# Tuning a minibinder against a DUF2267 protein

The target is a DUF2267 domain-containing protein from Actinomycetota.

Target sequence: MRYQELLDEVRRAGVPEPVEVTVSAVLTALGEELPSGTAGYLAPNLPTEVGSRVRRRRPSDDEGAHMDRSRFLYRVAQRGGCEPDEAGERVRTVLTAVAHGVPDAVMVDVAVAVPEDLLDLIPAPPGRI

Starting binder: DELEEKLWEKLREIWRIQVKIAKVARRKGLPEDFIDDIWRIFYEAKDKAFDAVEKNTDEALEEAIEYLEEKIEFLEEILEDLENQ

Here is the predicted structure of the unmutated complex.
Amino acid sequence: MRYQELLDEVRRAGVPEPVEVTVSAVLTALGEELPSGTAGYLAPNLPTEVGSRVRRRRPSDDEGAHMDRSRFLYRVAQRGGCEPDEAGERVRTVLTAVAHGVPDAVMVDVAVAVPEDLLDLIPAPPGRI
Amino acid sequence: DELEEKLWEKLREIWRIQVKIAKVARRKGLPEDFIDDIWRIFYEAKDKAFDAVEKNTDEALEEAIEYLEEKIEFLEEILEDLENQ
Repeated sequence: MRYQELLDEVRRAGVPEPVEVTVSAVLTALGEELPSGTAGYLAPNLPTEVGSRVRRRRPSDDEGAHMDRSRFLYRVAQRGGCEPDEAGERVRTVLTAVAHGVPDAVMVDVAVAVPEDLLDLIPAPPGRI
Repeated sequence: DELEEKLWEKLREIWRIQVKIAKVARRKGLPEDFIDDIWRIFYEAKDKAFDAVEKNTDEALEEAIEYLEEKIEFLEEILEDLENQ
């Protein structure tokens, strides 16, 4: 998918400028929580300008690195410059735009890989047409 | 339109249940063709929903909602059975 098309869709959904910051915030936070294999499957389907955001290094740690919904949304809000209660809508908006531009199987793998309490933030694959 | 919004919410519910089924099935080592058969239900539900929205009549939308509600009940039973194994 093309970077400008991704940004335009997020902008049309009402995300304040600069939309690049919101897109980066969402994808960086998502990449930190995805297994490296899933991140490696997602990244090639994204615009080059943001593909590295999902390939961030895993935290040096441990078994206890479960992401809960509140921590995830807090990270998105902090990086994106919005209130935590706005972050969920920002995540859904960005990931909906991503889903329009990637194969359905990619979004299925992302949804299966994230913790269950994040699942409502991951959009269903779009329609056939 | 309230019916169209309800229809999309039902489709999203099917999506969520099927992701949960896939997570549990992979964790339990079930065959991928079981998982593929379950995903077929989602794509059939999506086709039904899009067809109803294209027709854009209350009758078509209500029929699609009923169809999706039946699939939700079926999928919830599958998920419950898997979680109880």

All structures and verdicts on binding here are computed, and none has been checked by experiment.

## Helix 1 and its neighbors near target L119

Candidate 1 swaps R to K at position 16 and E to K at position 76. On binder helix 1, R16 only grazes target L119 and D120, while E76 on helix 3 has no lasting contact. (Residues numbered above 85 are always the target's; the others named here are the binder's.) The pair is predicted to boost binding and becomes the baseline. K16 rests against L119, and binder F50 and D51 pick up target R128. Lysine may fit better beside the leucine, though neither swap is tested alone.

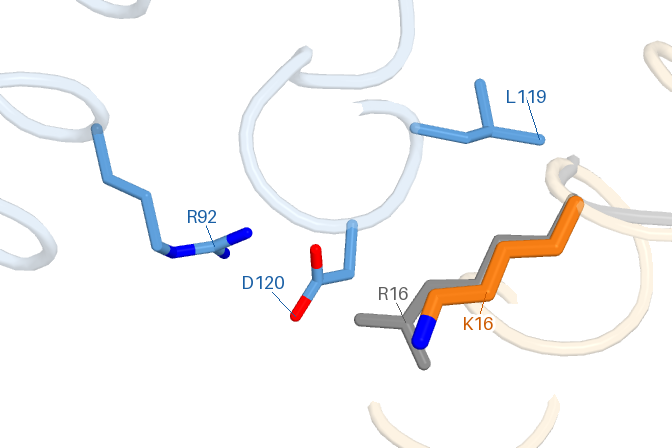
R to K at position 16 near target R92, L119 and D120, with the old side chain gray, the new one orange and target residues blue. Throughout, dashed lines are the polar contacts of just the one model drawn; a bond that most other predictions lack is treated as absent in the text.

Candidate 2 makes four swaps: K to G at position 16, K to I at position 20, F to M at position 42 and Y to H at position 43. Both lysines touch target L119, and K20 forms a salt bridge with E116; on helix 2, F42 meets P125 and Y43 meets I129. The set is computed to be strongly unfavorable, with no reliable placement of the binder. Losing a charge pair and putting glycine in a helix are plausible causes.

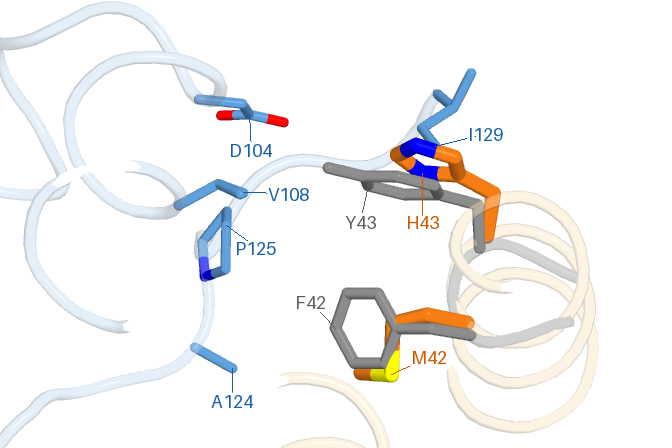
F to M at position 42 and Y to H at position 43, overlaid on the baseline pose near target D104, V108, A124, P125 and I129.

## Around target V108, A111 and V112

Candidate 3 changes A to W at position 22, which skims target V112, and F to N at position 50, which lies against R128. It is inferior by the score. W22 reaches V108, but N50 loses its contact and binder K23 gives up backbone hydrogen bonds to A111 and V114. The bulky indole may nudge helix 1 out of place.

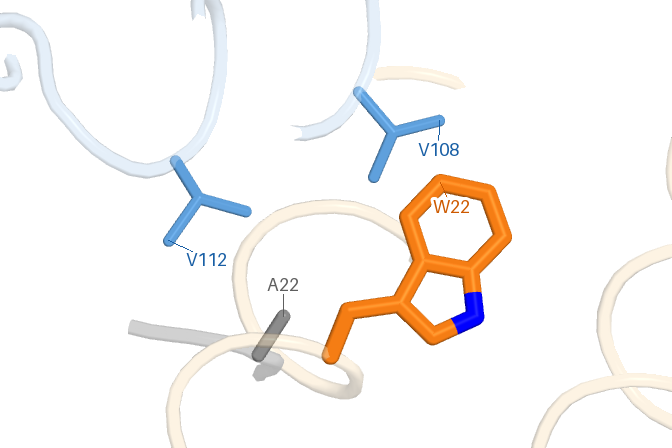
A to W at position 22, beside target V108 and V112.

Candidate 4 swaps W to F at position 15 and K to I at position 23. W15 sits among target V108, A111 and P123 to P125 and hydrogen bonds to the I122 backbone; K23 bonds to the backbone of A111, V112 and V114. This is predicted to be very damaging, and no trustworthy complex emerges. Neither new side chain can donate a hydrogen bond, but the pair cannot show which loss matters.

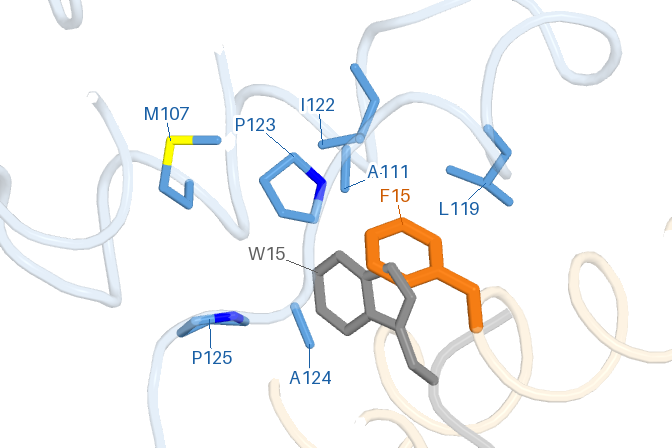
W to F at position 15, among target M107, A111, L119 and I122 to P125.

Candidate 5 combines V to A at position 19, Y to A at position 43, F to E at position 50 and E to I at position 54. V19 nestles among target A111, V112 and L119, Y43 touches I129, and F50 and E54 both engage R128. The combination is predicted to diminish binding. E50 gains a salt bridge and a backbone hydrogen bond with R128, and I54 meets I129, but A19 loses V112 and A43 falls out of contact. The lost packing may outweigh the gains.

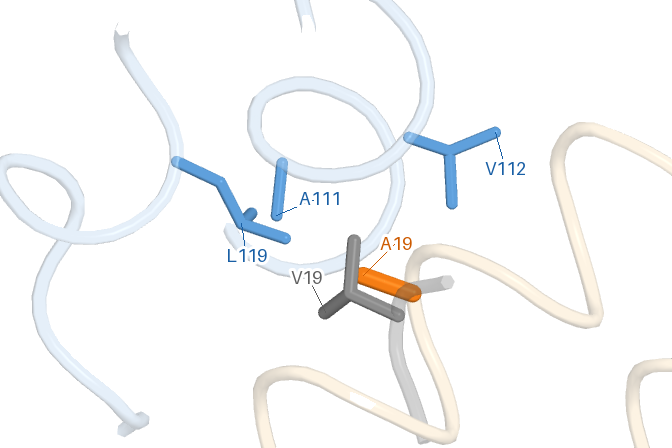
V to A at position 19, facing target A111, V112 and L119.

Candidate 6 has W to F at position 15, K to E at position 16, F to E at position 50 and D to N at position 51. W15 occupies the patch between target A111 and P125, K16 touches L119, and the other two contact R128. The swaps are predicted to be tolerated, and the baseline stays. F15 keeps most of the packing and E16 still touches L119, while E50 and N51 have no steady partner. The indole's hydrogen bond looks dispensable, which casts suspicion on the loss of K23 in candidate 4.

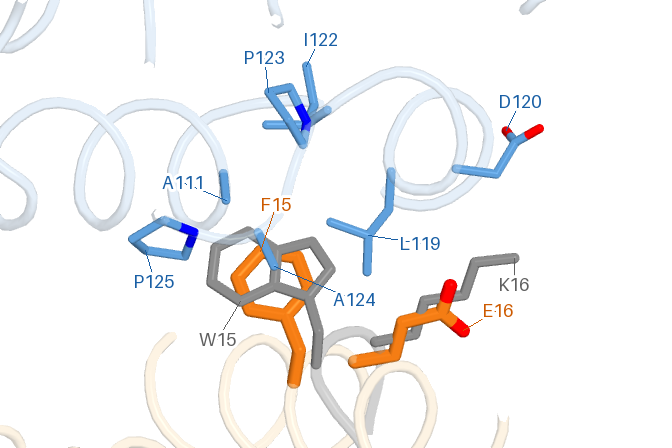
W to F at position 15 and K to E at position 16, near target A111, L119, D120 and I122 to P125.

Candidate 7 swaps K to A at position 16, against target L119, and A to M at position 22, at the edge of V112. The result is far inferior by the score, without a dependable pose. As in candidate 3, a large residue at position 22 may crowd the interface, although the shortened side chain at 16 could also contribute.

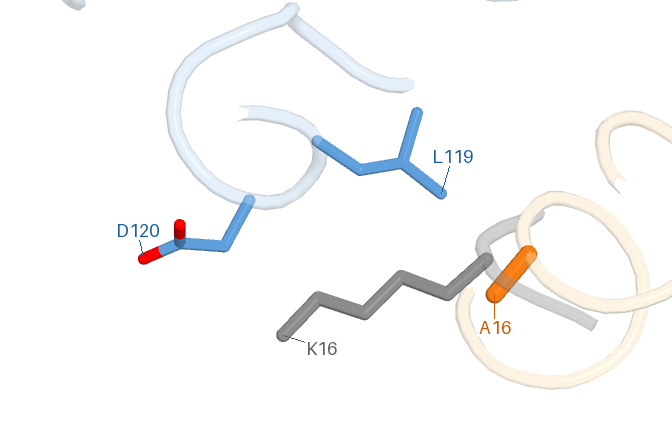
K to A at position 16, beside target L119 and D120.

## The target loop at A124 and the binder's periphery

Candidate 8 brings R to E at position 12, W to F at position 15, A to T at position 22 and A to M at position 64. R12 and A64 have no stable contacts, W15 lies against the target's P123 to P125 loop, and A22 brushes V112. The set is predicted to be advantageous, and all four swaps carry forward. E12 pairs with target R92 and bonds to the A124 backbone, F15 holds the loop, T22 settles on V112 and M64 stays out of contact. A modest size increase may suit position 22, but no single swap can take the credit.

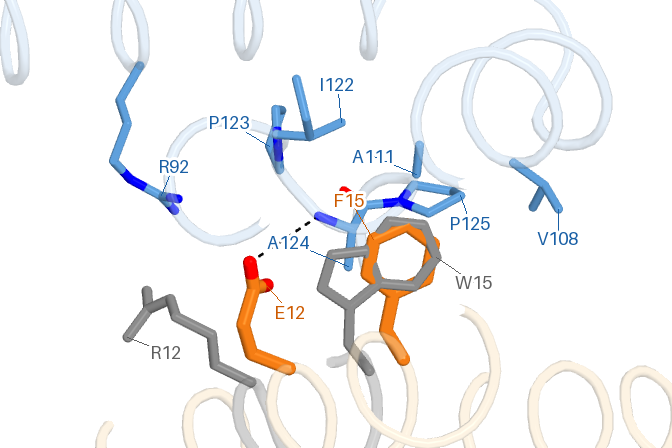
W to F at position 15 and R to E at position 12, with target R92, V108, A111 and I122 to P125.

Candidate 9 swaps E to L at position 12, K to N at position 16, F to V at position 42 and K to V at position 46. E12 contacts target R92 and A124, K16 touches L119 and D120, F42 covers P125, and K46 links D104 to the P126 backbone. The changes are predicted to be severely harmful, leaving the binding mode unresolved. Stripping polar links from both helices while adding weaker helix formers is a likely reason.

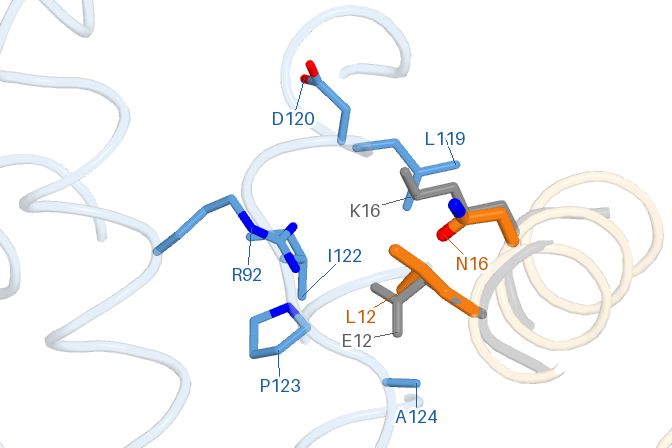
E to L at position 12 and K to N at position 16, overlaid on the baseline pose near target R92, L119, D120 and I122 to A124.

Candidate 10 changes D to N at position 36 on helix 2 and E to K at position 77 on helix 3, neither in steady contact with the target. Both together are predicted to be harmless but are not kept. The new residues also sit clear of the target, which probably explains the flat result.

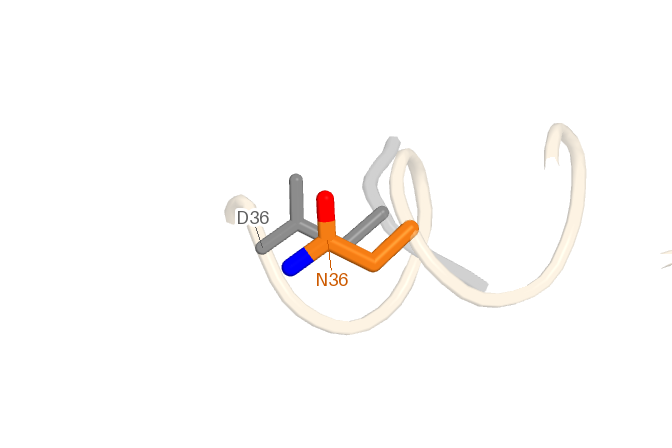
D to N at position 36, with no target residue near enough to draw.

Candidate 11 pairs E to I at position 12, the partner of target R92 and A124, with K to E at position 16, next to L119 and D120. Predicted binding diminishes sharply. I12 only grazes A124, and although E16 keeps L119, binder K20 loses it. Repulsion between E16 and target D120 is possible, yet the same glutamate is tolerated in candidate 6, so any such penalty depends on context.

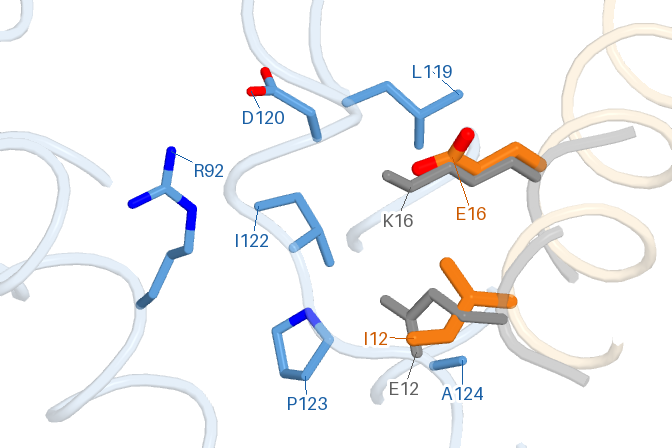
E to I at position 12 and K to E at position 16, near target R92, L119, D120 and I122 to A124.

Candidate 12 swaps E to D at position 4, off the interface, and E to A at position 12, again the contact for target R92 and A124. It is about level by the score, so the baseline stands. D4 makes no contact and A12 hardly reaches A124. The R92 salt bridge therefore seems optional, and its loss alone is unlikely to explain candidate 11.

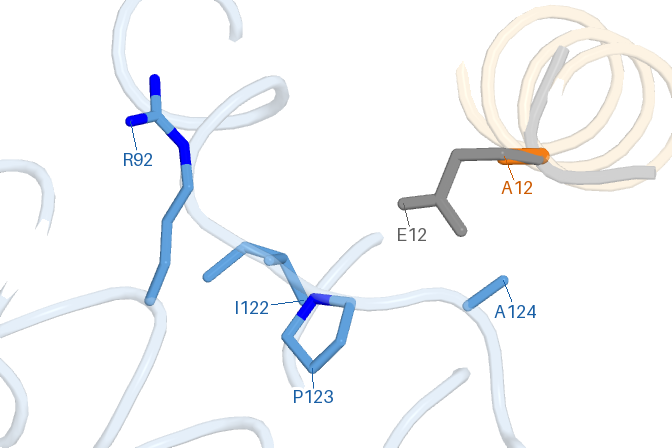
E to A at position 12, near target R92 and I122 to A124.

## The target surface from V108 to L119

Candidate 13 makes two swaps, K to I at position 16 and K to I at position 23. K16 leans on target L119 and D120, and K23 bonds to the backbone of V112 and V114. The pair is computed to be highly unfavorable. Both isoleucines make only glancing contact, and binder K20 loses its salt bridge to E116. K23 probably caps exposed carbonyls at the end of a target helix, which a hydrocarbon cannot do.

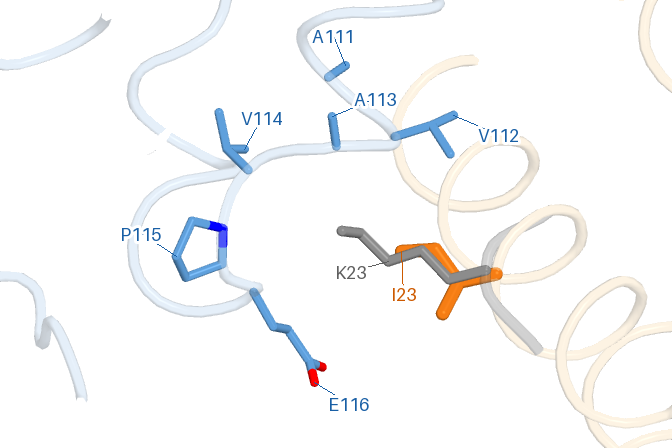
K to I at position 23, beside target A111 to E116.

Candidate 14 combines W to L at position 8, V to D at position 19, W to K at position 39 and K to W at position 46. W8 has no regular partner, V19 sits among target A111, V112 and L119, W39 covers V108, and K46 engages D104, P126 and G127. This is predicted to be very damaging, and the binder finds no convincing position. Burying a charge at 19 is likely costly, as may be the changes on helix 2.

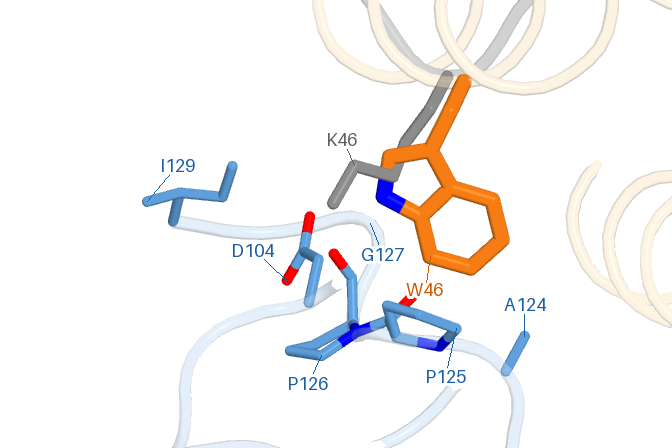
K to W at position 46, overlaid on the baseline pose near target D104, A124 to G127 and I129.

Candidate 15 has W to T at position 8, F to V at position 15, V to M at position 19 and T to M at position 22. W8 is unengaged, F15 spans target A111 and P123 to P125, and V19 and T22 share V112. By the score it is greatly inferior, and its pose is uncertain. The central positions are all nonpolar after the swaps, which suggests that shape matters as well as hydrophobicity.

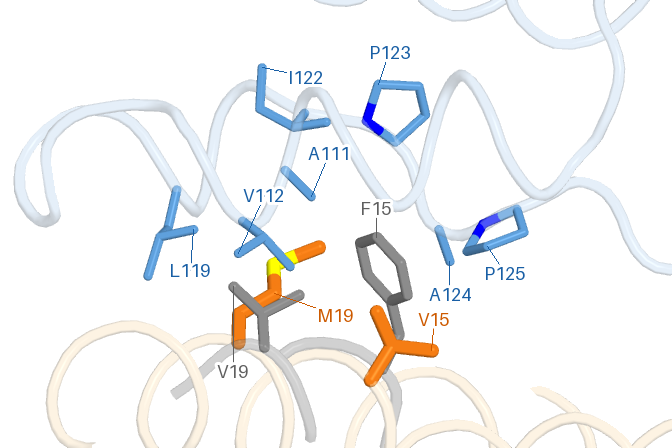
F to V at position 15 and V to M at position 19, with target A111, V112, L119 and I122 to P125.

Candidate 16 swaps K to Y at position 23, the donor to the target's V112 and V114 backbone, and Y to F at position 43, which now rests on D104. It is predicted to diminish binding substantially. F43 keeps D104 and adds V108, whereas Y23 merely brushes E116. The missing lysine hydrogen bonds are again the likelier cause.

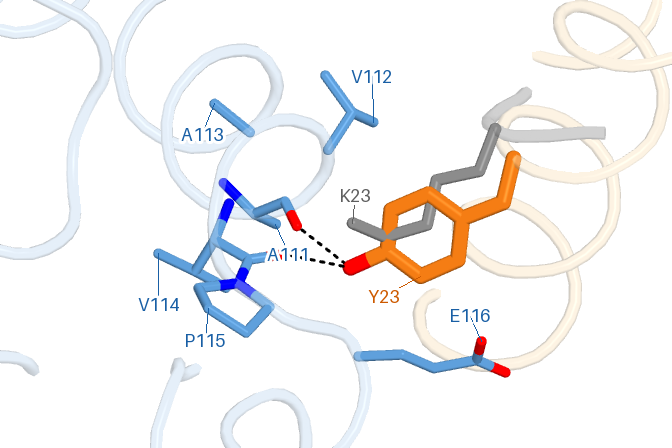
K to Y at position 23, beside target A111 to E116.

## Helix 2, target D104 and the target's tail

Candidate 17 changes Y to L at position 43 and F to L at position 50, rings that lie on target D104 and R128 respectively. The result is computed to be unfavorable. L50 contacts both G127 and R128, but L43 scarcely reaches D104. Leucine may cover these surfaces less well than a flat ring.

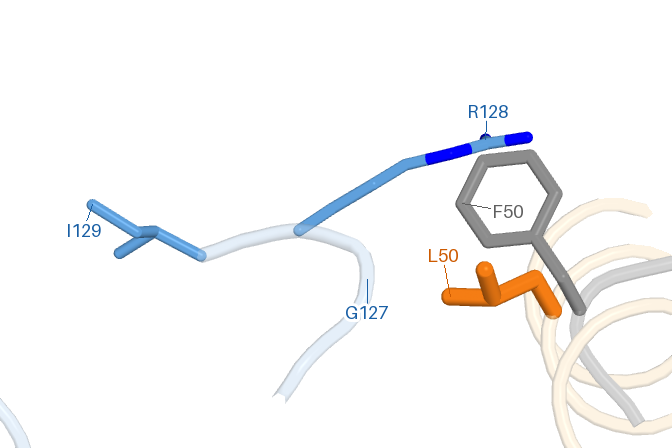
F to L at position 50, beside target G127, R128 and I129.

Candidate 18 swaps Y to R at position 43 and K to S at position 46. Both old residues contact target D104, and K46 also holds P126 and G127. The pair is predicted to be very harmful. R43 finds no steady partner, and S46 only skims G127. Serine seems too short to span the site, and a positive charge nearby does not restore the salt bridge.

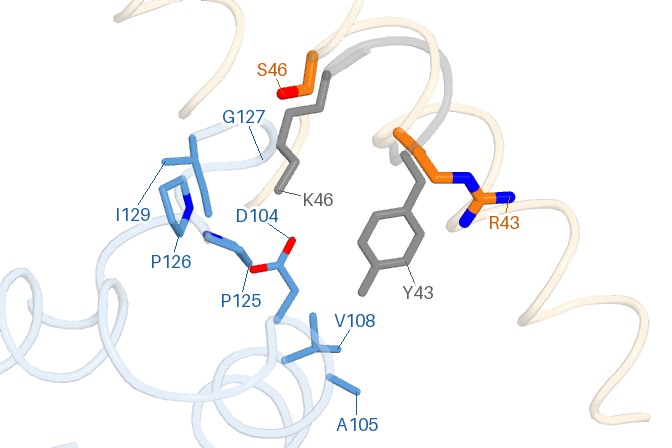
K to S at position 46 and Y to R at position 43, near target D104, A105, V108, P125 to G127 and I129.

Candidate 19 swaps F to E at position 50, which lies on target R128, and E to K at position 54, which has no stable contact in this baseline. The pair is predicted to boost binding greatly and is kept. E50 lies along G127 to I129 and bonds to the R128 backbone, while K54 and binder W8 close around I129. The binder appears to grip the tail more fully. E50 brings no net gain in candidates 5 and 6, so any benefit may depend on K54 or the rest of the design.

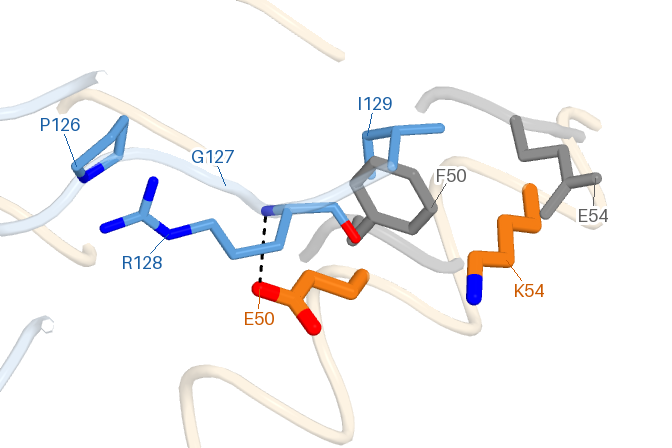
F to E at position 50 and E to K at position 54, along target P126 to I129.

## The whole interface

Candidate 19 is the best design overall, far superior to the start by the score and with a confidently predicted interface. It carries the swaps of candidates 1, 8 and 19.

Final binder: DELEEKLWEKLEEIFKIQVKITKVARRKGLPEDFIDDIWRIFYEAKDKAEDAVKKNTDEALEEMIEYLEEKIEFLKEILEDLENQ

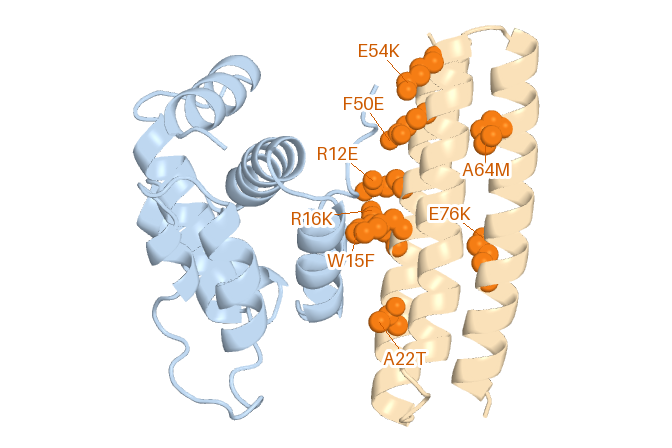
The final complex, with the target pale blue, the binder pale orange and side chains that differ from the start as orange spheres.

On binder helix 1, the predictions favor an aromatic ring at 15 against target A111, A124 and P125, a compact valine at 19, and a small residue such as threonine at 22. They also favor lysines at 16 and 20 beside L119, and especially at 23 for the V112 and V114 backbone. Position 12 accepts alanine as well as glutamate.

On helix 2, they favor keeping W39 on target V108, F42 on P125 and K46 between D104 and the P126 backbone, with E50 and K54 together along the tail.

They disfavor bulk at 22, charge or a change of size at 19, loss of the ring at 15 or 43, and replacement of K23 or K46. Every candidate carries several swaps, so each of these preferences remains an inference.